# Side-chain swaps in a minibinder against a SLOG family protein

The target was a SLOG family protein from an unclassified Microcoleus.

Target sequence: MYSPKLELLDYKIAIDREIHAQPELKEYNTAFFTGHRGVGQSVVKPINKLINMAISHGVTEFFSGMAIGTDLLAAEILTDRHLPWKAITPCPYQCIKWEKTHQNAYWQLLRSADAEIRISENYTPTCMMERNAYMVKHADLCLAVWDGRSNGGTYQTLKMARKAKKLIFAYNPQSNSFRTIDDHL

Starting minibinder sequence: MINELLKAFILRVIFILKKEPDDKEAQEIAIILEKFKKNFDKLSLKERRKKIEEFQEKIKKLKNEKLKKKAMFYLNSILYNIEAEEEEEEEEKQ

Folding the sequences together gives this model.
Amino acid sequence: MYSPKLELLDYKIAIDREIHAQPELKEYNTAFFTGHRGVGQSVVKPINKLINMAISHGVTEFFSGMAIGTDLLAAEILTDRHLPWKAITPCPYQCIKWEKTHQNAYWQLLRSADAEIRISENYTPTCMMERNAYMVKHADLCLAVWDGRSNGGTYQTLKMARKAKKLIFAYNPQSNSFRTIDDHL
Amino acid sequence: MINELLKAFILRVIFILKKEPDDKEAQEIAIILEKFKKNFDKLSLKERRKKIEEFQEKIKKLKNEKLKKKAMFYLNSILYNIEAEEEEEEEEKQ
Repeated sequence: MYSPKLELLDYKIAIDREIHAQPELKEYNTAFFTGHRGVGQSVVKPINKLINMAISHGVTEFFSGMAIGTDLLAAEILTDRHLPWKAITPCPYQCIKWEKTHQNAYWQLLRSADAEIRISENYTPTCMMERNAYMVKHADLCLAVWDGRSNGGTYQTLKMARKAKKLIFAYNPQSNSFRTIDDHL
Repeated sequence: MINELLKAFILRVIFILKKEPDDKEAQEIAIILEKFKKNFDKLSLKERRKKIEEFQEKIKKLKNEKLKKKAMFYLNSILYNIEAEEEEEEEEKQ
């Protein structure tokens, strides 16, 4: 499907739902981020658009899992916009094995979060999955940077979100396109 | 694109204000916001910014703190996106 105006379509869908759902507005309170680690500055504007779409659906609070790539970029943007957000971390020293520049960014952004929710007091083999499950359970919306691949951590988190019937707004950095996912992936 | 996003945020403010039907000042602001939203596409970015700042001042005068906070969240988000659009337009002219 060709969609050269996905941004307009996404906002139009949100407005149409609000108008046609009269007199009740569907409200989503909290959104969480998931997405690829290997992304950079080119996804900053797309992440801002995902944030705007979430806000247009009623979101006033965000979760970041603090992973390299999407999560840290999202945390940086949220901090710059002065939007409320919480760091949902799997364990202490999540960044311990990262390169120093990423570690420095991690600590700086963690200090900027409105709160930290630490899933486990220590590293465990499942703490990353448990952190993702926590976000899926406690947020109303999922904001994703996902190229559509059917493997990896982002895909697994998106599967959890859909099993929990959570709406997903996704940006595909390979096709530079947006999707709203309210059914199958 | 940006216009539809901003109109969605305006609609959120209107909805928030209408949930307090006994607050006459909030209802008056909602009516003015509806007219503003209806004519939104005809206004320049500068006119939109000025009008949103005027709405912020009206909202600050409301006594209901919860209502005030919710409305201001969306008005601040509108201004952020107007400022981002203004910066993009300036970059395109350079």

All structures were modelled, and the effects on binding are predictions that have not been tested experimentally.

## Helices 1 and 4 around target Ile55

The first mutant combined Arg12→Val, Phe73→Ile, Tyr74→Phe and Tyr80→Ser. In the starting design, which served as the initial reference, Arg12 hydrogen-bonded to the backbone of target Ser56. Phe73 lay against target Ile55, Thr60 and Leu83, Tyr74 against Ile55, and Tyr80 against Arg81. The change was predicted to hurt binding severely. No reliable pose emerged, so the loss could not be traced to any one swap.

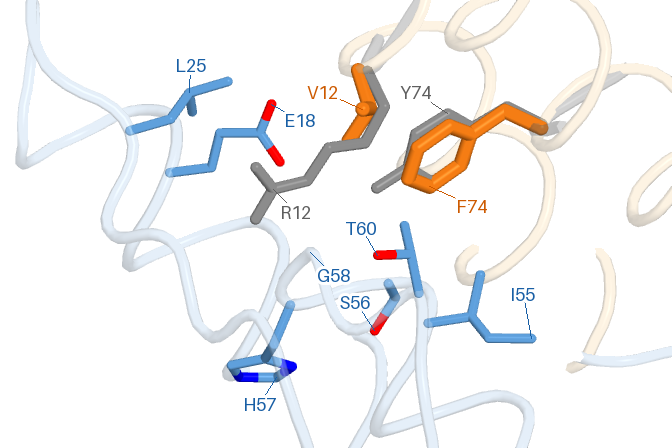
Arg12→Val and Tyr74→Phe laid onto the earlier pose near target Ile55 to Gly58, with old side chains in gray, new ones in orange and target residues in blue. Each close-up shows one of several predicted models, with close polar atoms joined by dashes; the discussion ignores those that don't recur across predictions.

The next mutant paired Leu11→Phe, at a helix 1 position without steady target contact, with Tyr74→Phe beside target Ile55. Compared with the reference, it showed a large gain in predicted affinity and became the new reference. Phe11 remained unengaged, whereas Phe74 reached target Gly58 and Thr60 as well as Ile55. Binder Arg12 also settled against Ser56 and Gly58, and Phe73 against Pro84. Removing the hydroxyl may have let the ring sit closer, although the swaps were not separated.

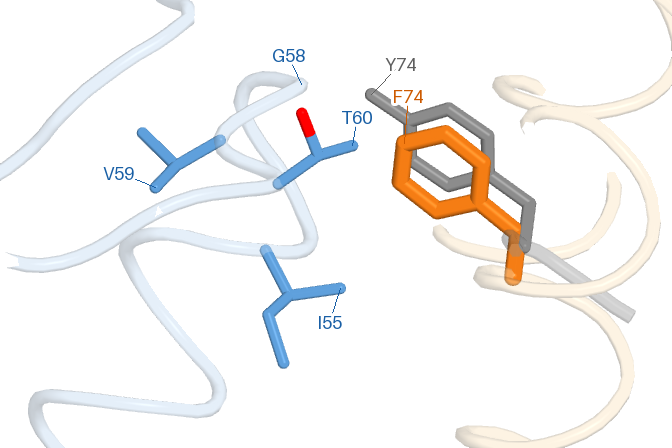
Tyr74→Phe beside target Ile55, Gly58, Val59 and Thr60.

Arg12→Lys and Lys19→Pro followed, both in helix 1. Arg12 had lain along target Ser56 to Gly58, bonded to the Ser56 backbone, and Lys19 had formed a salt bridge with target Glu27. This variant showed greatly reduced predicted binding and could not be placed reliably on the target. Lysine offers fewer hydrogen-bond donors than arginine, and proline can disrupt a helix, so either could have been responsible.

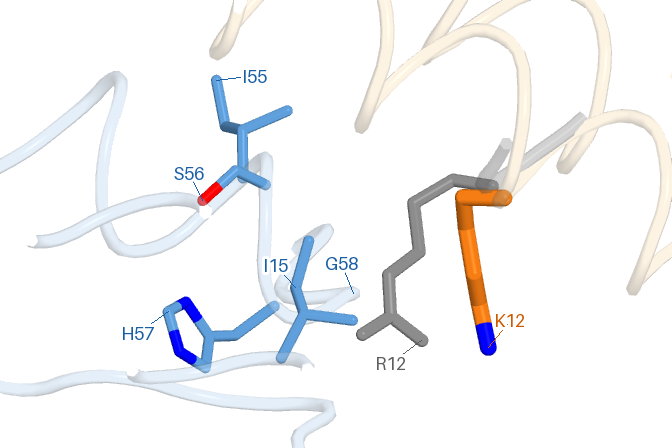
Arg12→Lys laid onto the earlier pose near target Ile55 to Gly58.

## Helix 2 and its neighbours along target Tyr11 to His20

Another mutant carried Leu5→Ile, Phe9→Thr, Glu34→Tyr and Ser77→Asn. Leu5 had touched target Tyr11 and Asn52, Phe9 had covered Asn52, Ile55 and Ser56, and Ser77 had met Ile55; Glu34 had no steady partner. When binding was modelled, the result was a gain over the reference, and all four swaps were carried forward.

The binder shifted on the target. Ile5 now met target Lys49, Asn52 and Met53, Thr9 only grazed Ile55 and Ser56, and Asn77 stayed against Ile55. Tyr34 lay across Tyr11, Ala14 and Ile15 and hydrogen-bonded to Glu18, while Arg12 gained contact with Leu25 and a bond to the Lys26 backbone. Tyrosine plausibly suited a nonpolar patch with an acidic edge, but its contribution was not isolated.

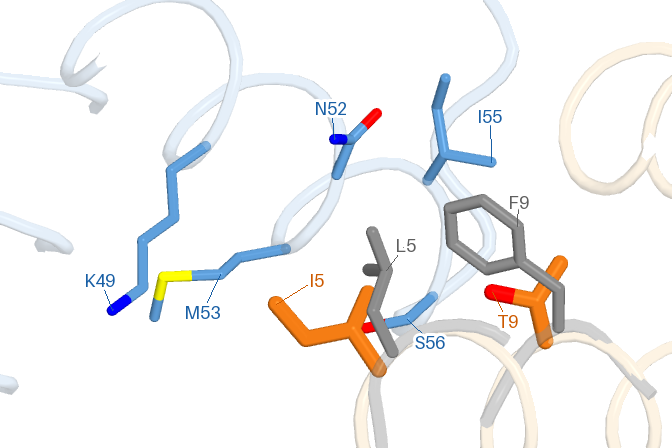
Leu5→Ile and Phe9→Thr near target Lys49, Asn52, Met53, Ile55 and Ser56, with the old binder laid onto the new pose.

Ala30→Lys alone replaced a small helix 2 residue that had only brushed target Ile15. The swap was predicted to help binding and joined the reference. Lys30 formed a salt bridge with target Asp16 and rested against Ile19, suggesting that both its charged tip and its hydrocarbon stem were useful. Helix 1 contacts also rearranged: Phe11 moved to target Gln22, Ile14 met Ile19, and Lys18 met His20.

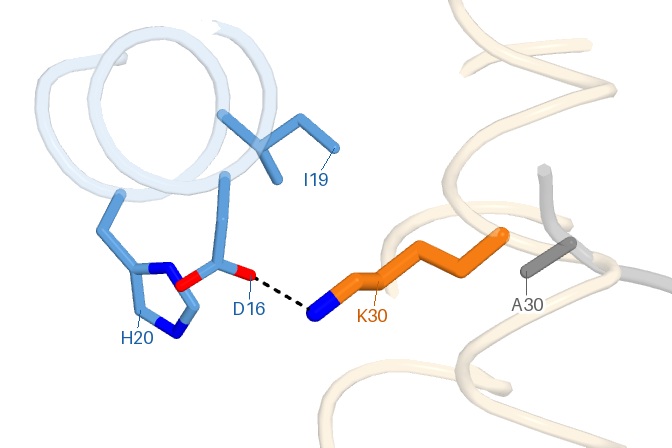
Ala30→Lys beside target Asp16, Ile19 and His20.

Glu28→Lys, Ile31→Val, Lys60→Ser and Glu83→Lys were then combined. Glu28 had paired with target Lys12, and Ile31 had touched target Ile15 and Asp16; the other two had no steady contacts. Relative to the reference, which was kept, this binder showed essentially no change in predicted affinity. The salt bridge disappeared and Val31 retained only Ile15, implying that the lost contacts contributed little.

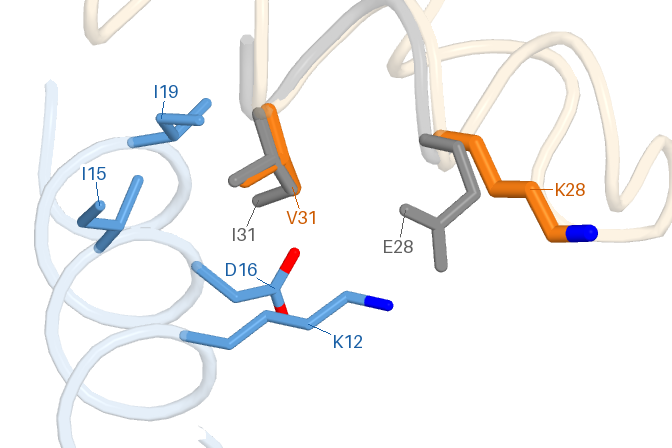
Ile31→Val and Glu28→Lys near target Lys12, Ile15, Asp16 and Ile19.

The next set comprised Ala8→Gln, Lys18→Thr, Gln27→Tyr and Lys35→Leu. Ala8 and Gln27 had grazed target Ser56 and Asp16, respectively. Lys18 had touched target His20 and paired with Glu24, and Lys35 had lain against Tyr11 and Ile15. The variant showed about the same predicted binding and was not adopted. Gln8 and Tyr27 made fuller contact with their neighbours, Leu35 kept its partners, and Thr18 lost the salt bridge, only skimming Ile19 and His20. Small gains and losses may have cancelled.

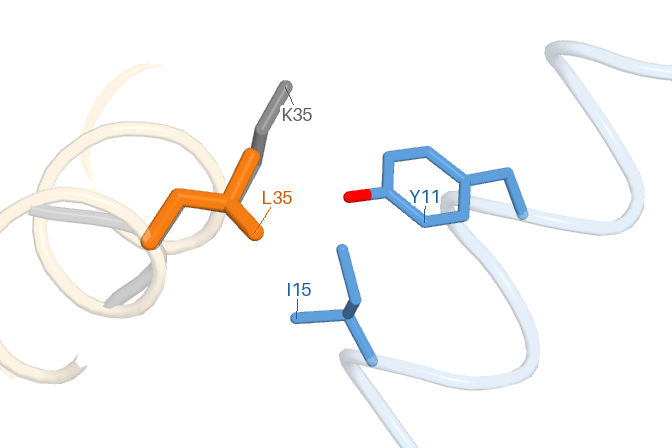
Lys35→Leu against target Tyr11 and Ile15.

A further mutant carried Ile14→Val, Glu28→Leu, Lys38→Ser and Asn77→Asp. Ile14 had touched target Ile19, Glu28 had paired with Lys12, and Lys38 had brushed Glu18. In helix 4, Asn77 had hydrogen-bonded to target Asn52 while resting on Ile55. Modelled binding came out level with the reference, which stood. Val14 kept its contact, Leu28 grazed Lys12, Ser38 had no steady partner, and Tyr34 lost its bond to Glu18. Asp77 stayed on Ile55 but exchanged the Asn52 bond for a salt bridge with target Arg81, which perhaps compensated.

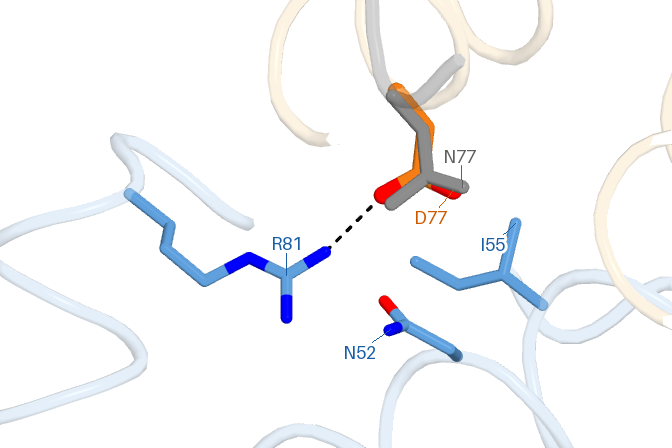
Asn77→Asp among target Asn52, Ile55 and Arg81.

Lys35→Tyr alone revisited the residue lying against target Tyr11 and Ile15. It was predicted to be neutral for binding and was not retained. The ring met the same partners as lysine and leucine had, suggesting that this site accepted varied nonpolar surfaces and did not need a charge.

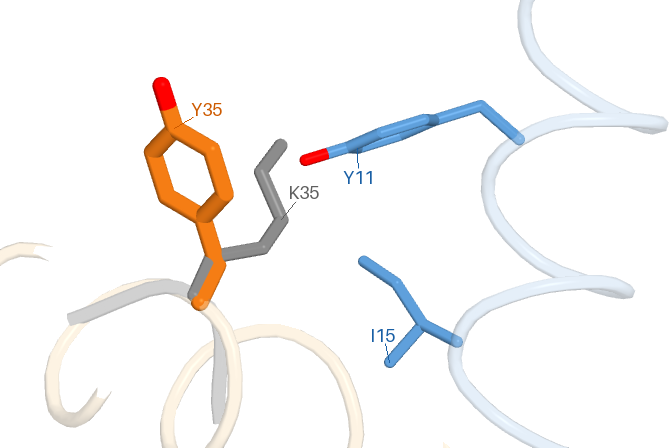
Lys35→Tyr against target Tyr11 and Ile15.

Glu28→Gln removed the charge that paired with target Lys12. Against the reference, the binder showed no appreciable change in computed affinity, and Glu28 was kept. Gln28 made no steady contact, and the distant salt bridge between binder Glu88 and target Lys45 also vanished. Both pairs seemed dispensable, as solvent-exposed salt bridges often are.

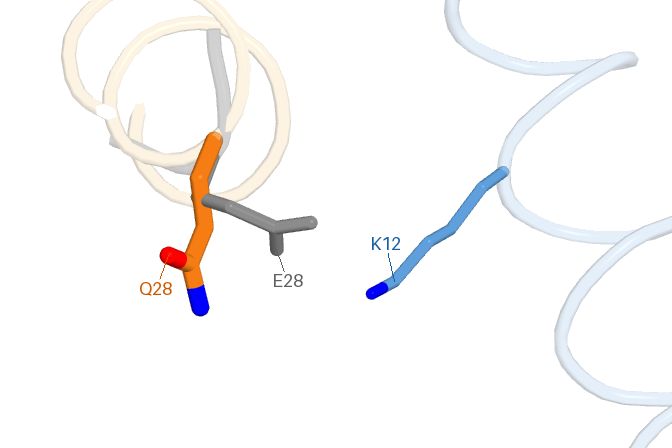
Glu28→Gln near target Lys12.

Ile14→Tyr enlarged the helix 1 residue touching target Ile19. The variant showed reduced predicted binding and was set aside. Tyr14 still met Ile19, but binder Lys18 lost target His20, and the salt bridges from Glu28 to Lys12 and from Lys30 to Asp16 were gone. Since valine had been tolerated here, the bulkier ring probably disturbed the fit of its neighbours.

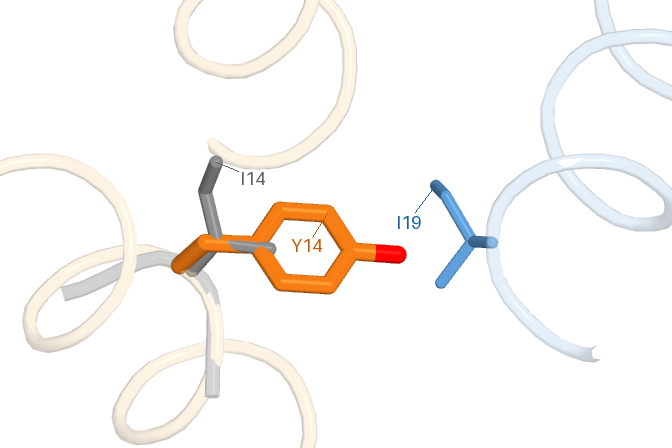
Ile14→Tyr beside target Ile19.

## The surface spanning target Asn52 to Thr60

Thr9→Ile, Arg12→Lys, Lys38→Glu and Tyr80→Met came next. Thr9 had skimmed target Ile55 and Ser56, Lys38 had brushed Glu18, and Tyr80 had lain on Arg81. Arg12 had touched target Leu25, His57 and Gly58 and bonded to the backbones of Lys26, Ser56 and His57. The modelled result was a large loss of binding relative to the reference, which remained in place.

Ile9 made fuller contact, Met80 kept Arg81, and Glu38 had no steady partner. Binder Lys12 lay along target Ser56 to Gly58 without any of the backbone bonds, and the salt bridge from Lys70 to target Glu27 was lost. The missing bonds were a likely cause, since arginine's guanidinium group can serve several carbonyls at once.

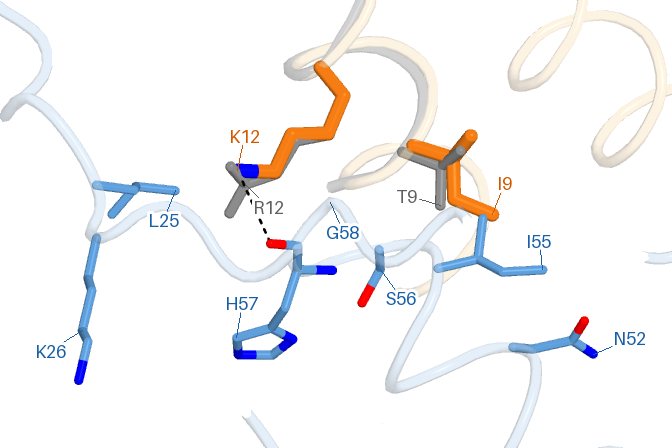
Arg12→Lys and Thr9→Ile near target Leu25, Lys26 and Ile55 to Gly58.

Another mutant combined Arg12→Glu, at that backbone-binding position, with Lys70→Pro, Phe73→Tyr and Phe74→Tyr in helix 4. Lys70 had paired with target Glu27. Both rings had touched target Ile55 and Thr60, with Phe73 extending to Leu83 and Pro84, and Phe74 to Gly58. The change was predicted to hurt binding greatly and was dropped.

Glu12 only skimmed target Ile55 to Gly58, and Pro70 had no steady partner. Tyr73 and Tyr74 bonded to the backbones of Val59 and Gly58 but lost Pro84 and Thr60, respectively. These bonds apparently could not offset the losses, which may have stemmed from an acid facing carbonyl oxygens or from a proline in the helix.

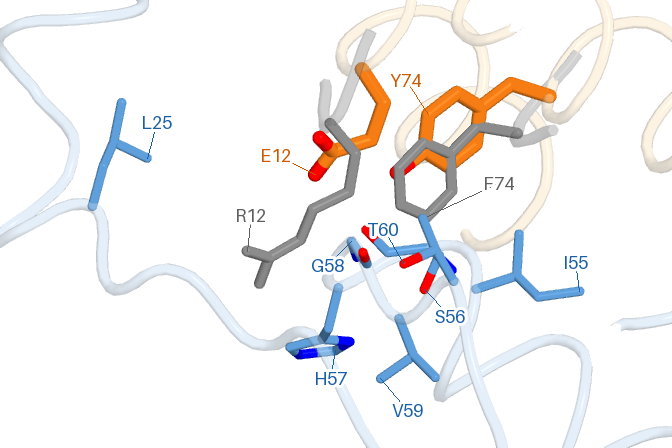
Arg12→Glu and Phe74→Tyr near target Leu25 and Ile55 to Thr60.

Ala8→Met and Ile31→Met lengthened residues that had, respectively, grazed target Ser56 and touched Ile15 and Asp16. Compared with the reference, this binder showed no real change in predicted affinity and was not taken forward. Met8 reached target His57 and Met31 added target Lys12, while binder Glu28 lost its salt bridge. Extra contact here evidently brought no net benefit.

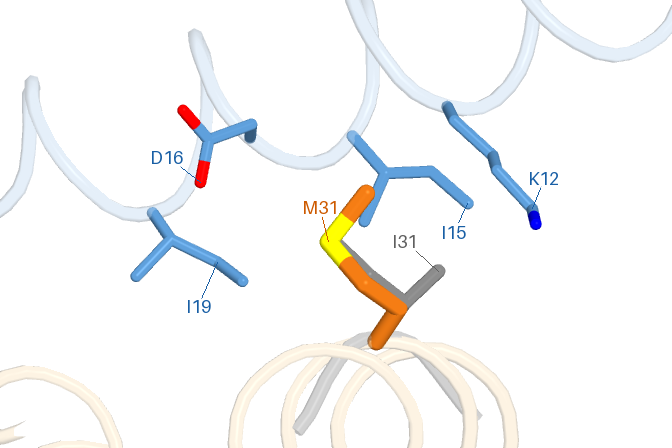
Ile31→Met near target Lys12, Ile15, Asp16 and Ile19.

Asn77→Leu alone replaced the amide that bonded to target Asn52 beside Ile55. The variant showed sharply reduced predicted binding and was not kept. Leu77 touched both residues but could not form the hydrogen bond; binder Ile5 also lost target Lys49, and Glu88 lost Lys45. As serine and aspartate had been accommodated, the site probably favored a compact polar side chain over a similarly sized nonpolar one.

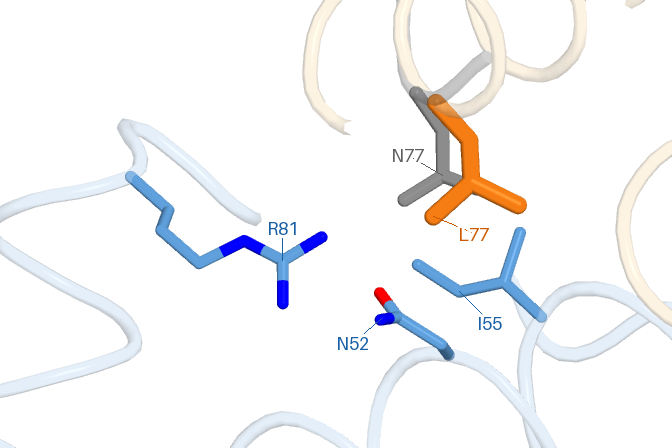
Asn77→Leu among target Asn52, Ile55 and Arg81.

## What the target favors in a binder

The best design was the reference established by Ala30→Lys, which also carried Leu5→Ile, Phe9→Thr, Leu11→Phe, Glu34→Tyr, Tyr74→Phe and Ser77→Asn. Its predicted binding was far better than that of the starting design, and its interface was modelled with confidence.

Final sequence: MINEILKATIFRVIFILKKEPDDKEAQEIKIILYKFKKNFDKLSLKERRKKIEEFQEKIKKLKNEKLKKKAMFFLNNILYNIEAEEEEEEEEKQ

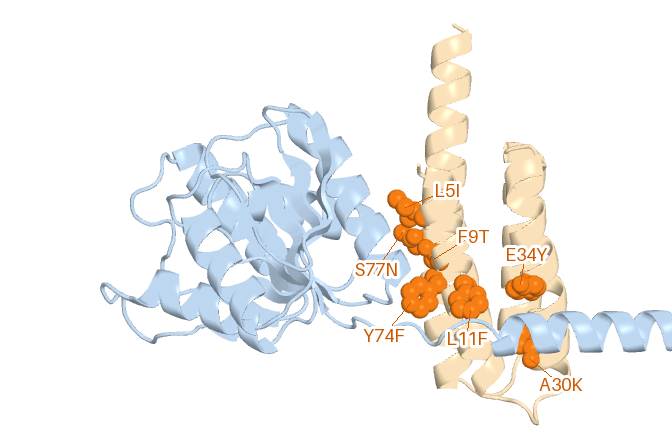
The whole final complex, with the target in pale blue, the binder in pale orange and side chains that differ from the start as orange spheres.

Around target Ile55, the predictions favored phenylalanines at binder positions 73 and 74 and a compact polar residue at 77, with Asn77 and Asn81 both bonding to target Asn52. They also favored Arg12 against the backbones of target Lys26, Ser56 and His57. Every mutant lacking this arginine fared far worse, although each carried other swaps.

Along target Tyr11 to His20, they favored Lys30 opposite Asp16 and a modest aliphatic residue at 14 against Ile19, while Tyr34 arrived with other swaps and covered Ile15 and Glu18. Binder positions 8, 28, 31 and 35 tolerated variety without gain. The predictions argued most directly against leucine at 77 and tyrosine at 14 and, less certainly, against replacing Arg12 or placing proline in the binding helices.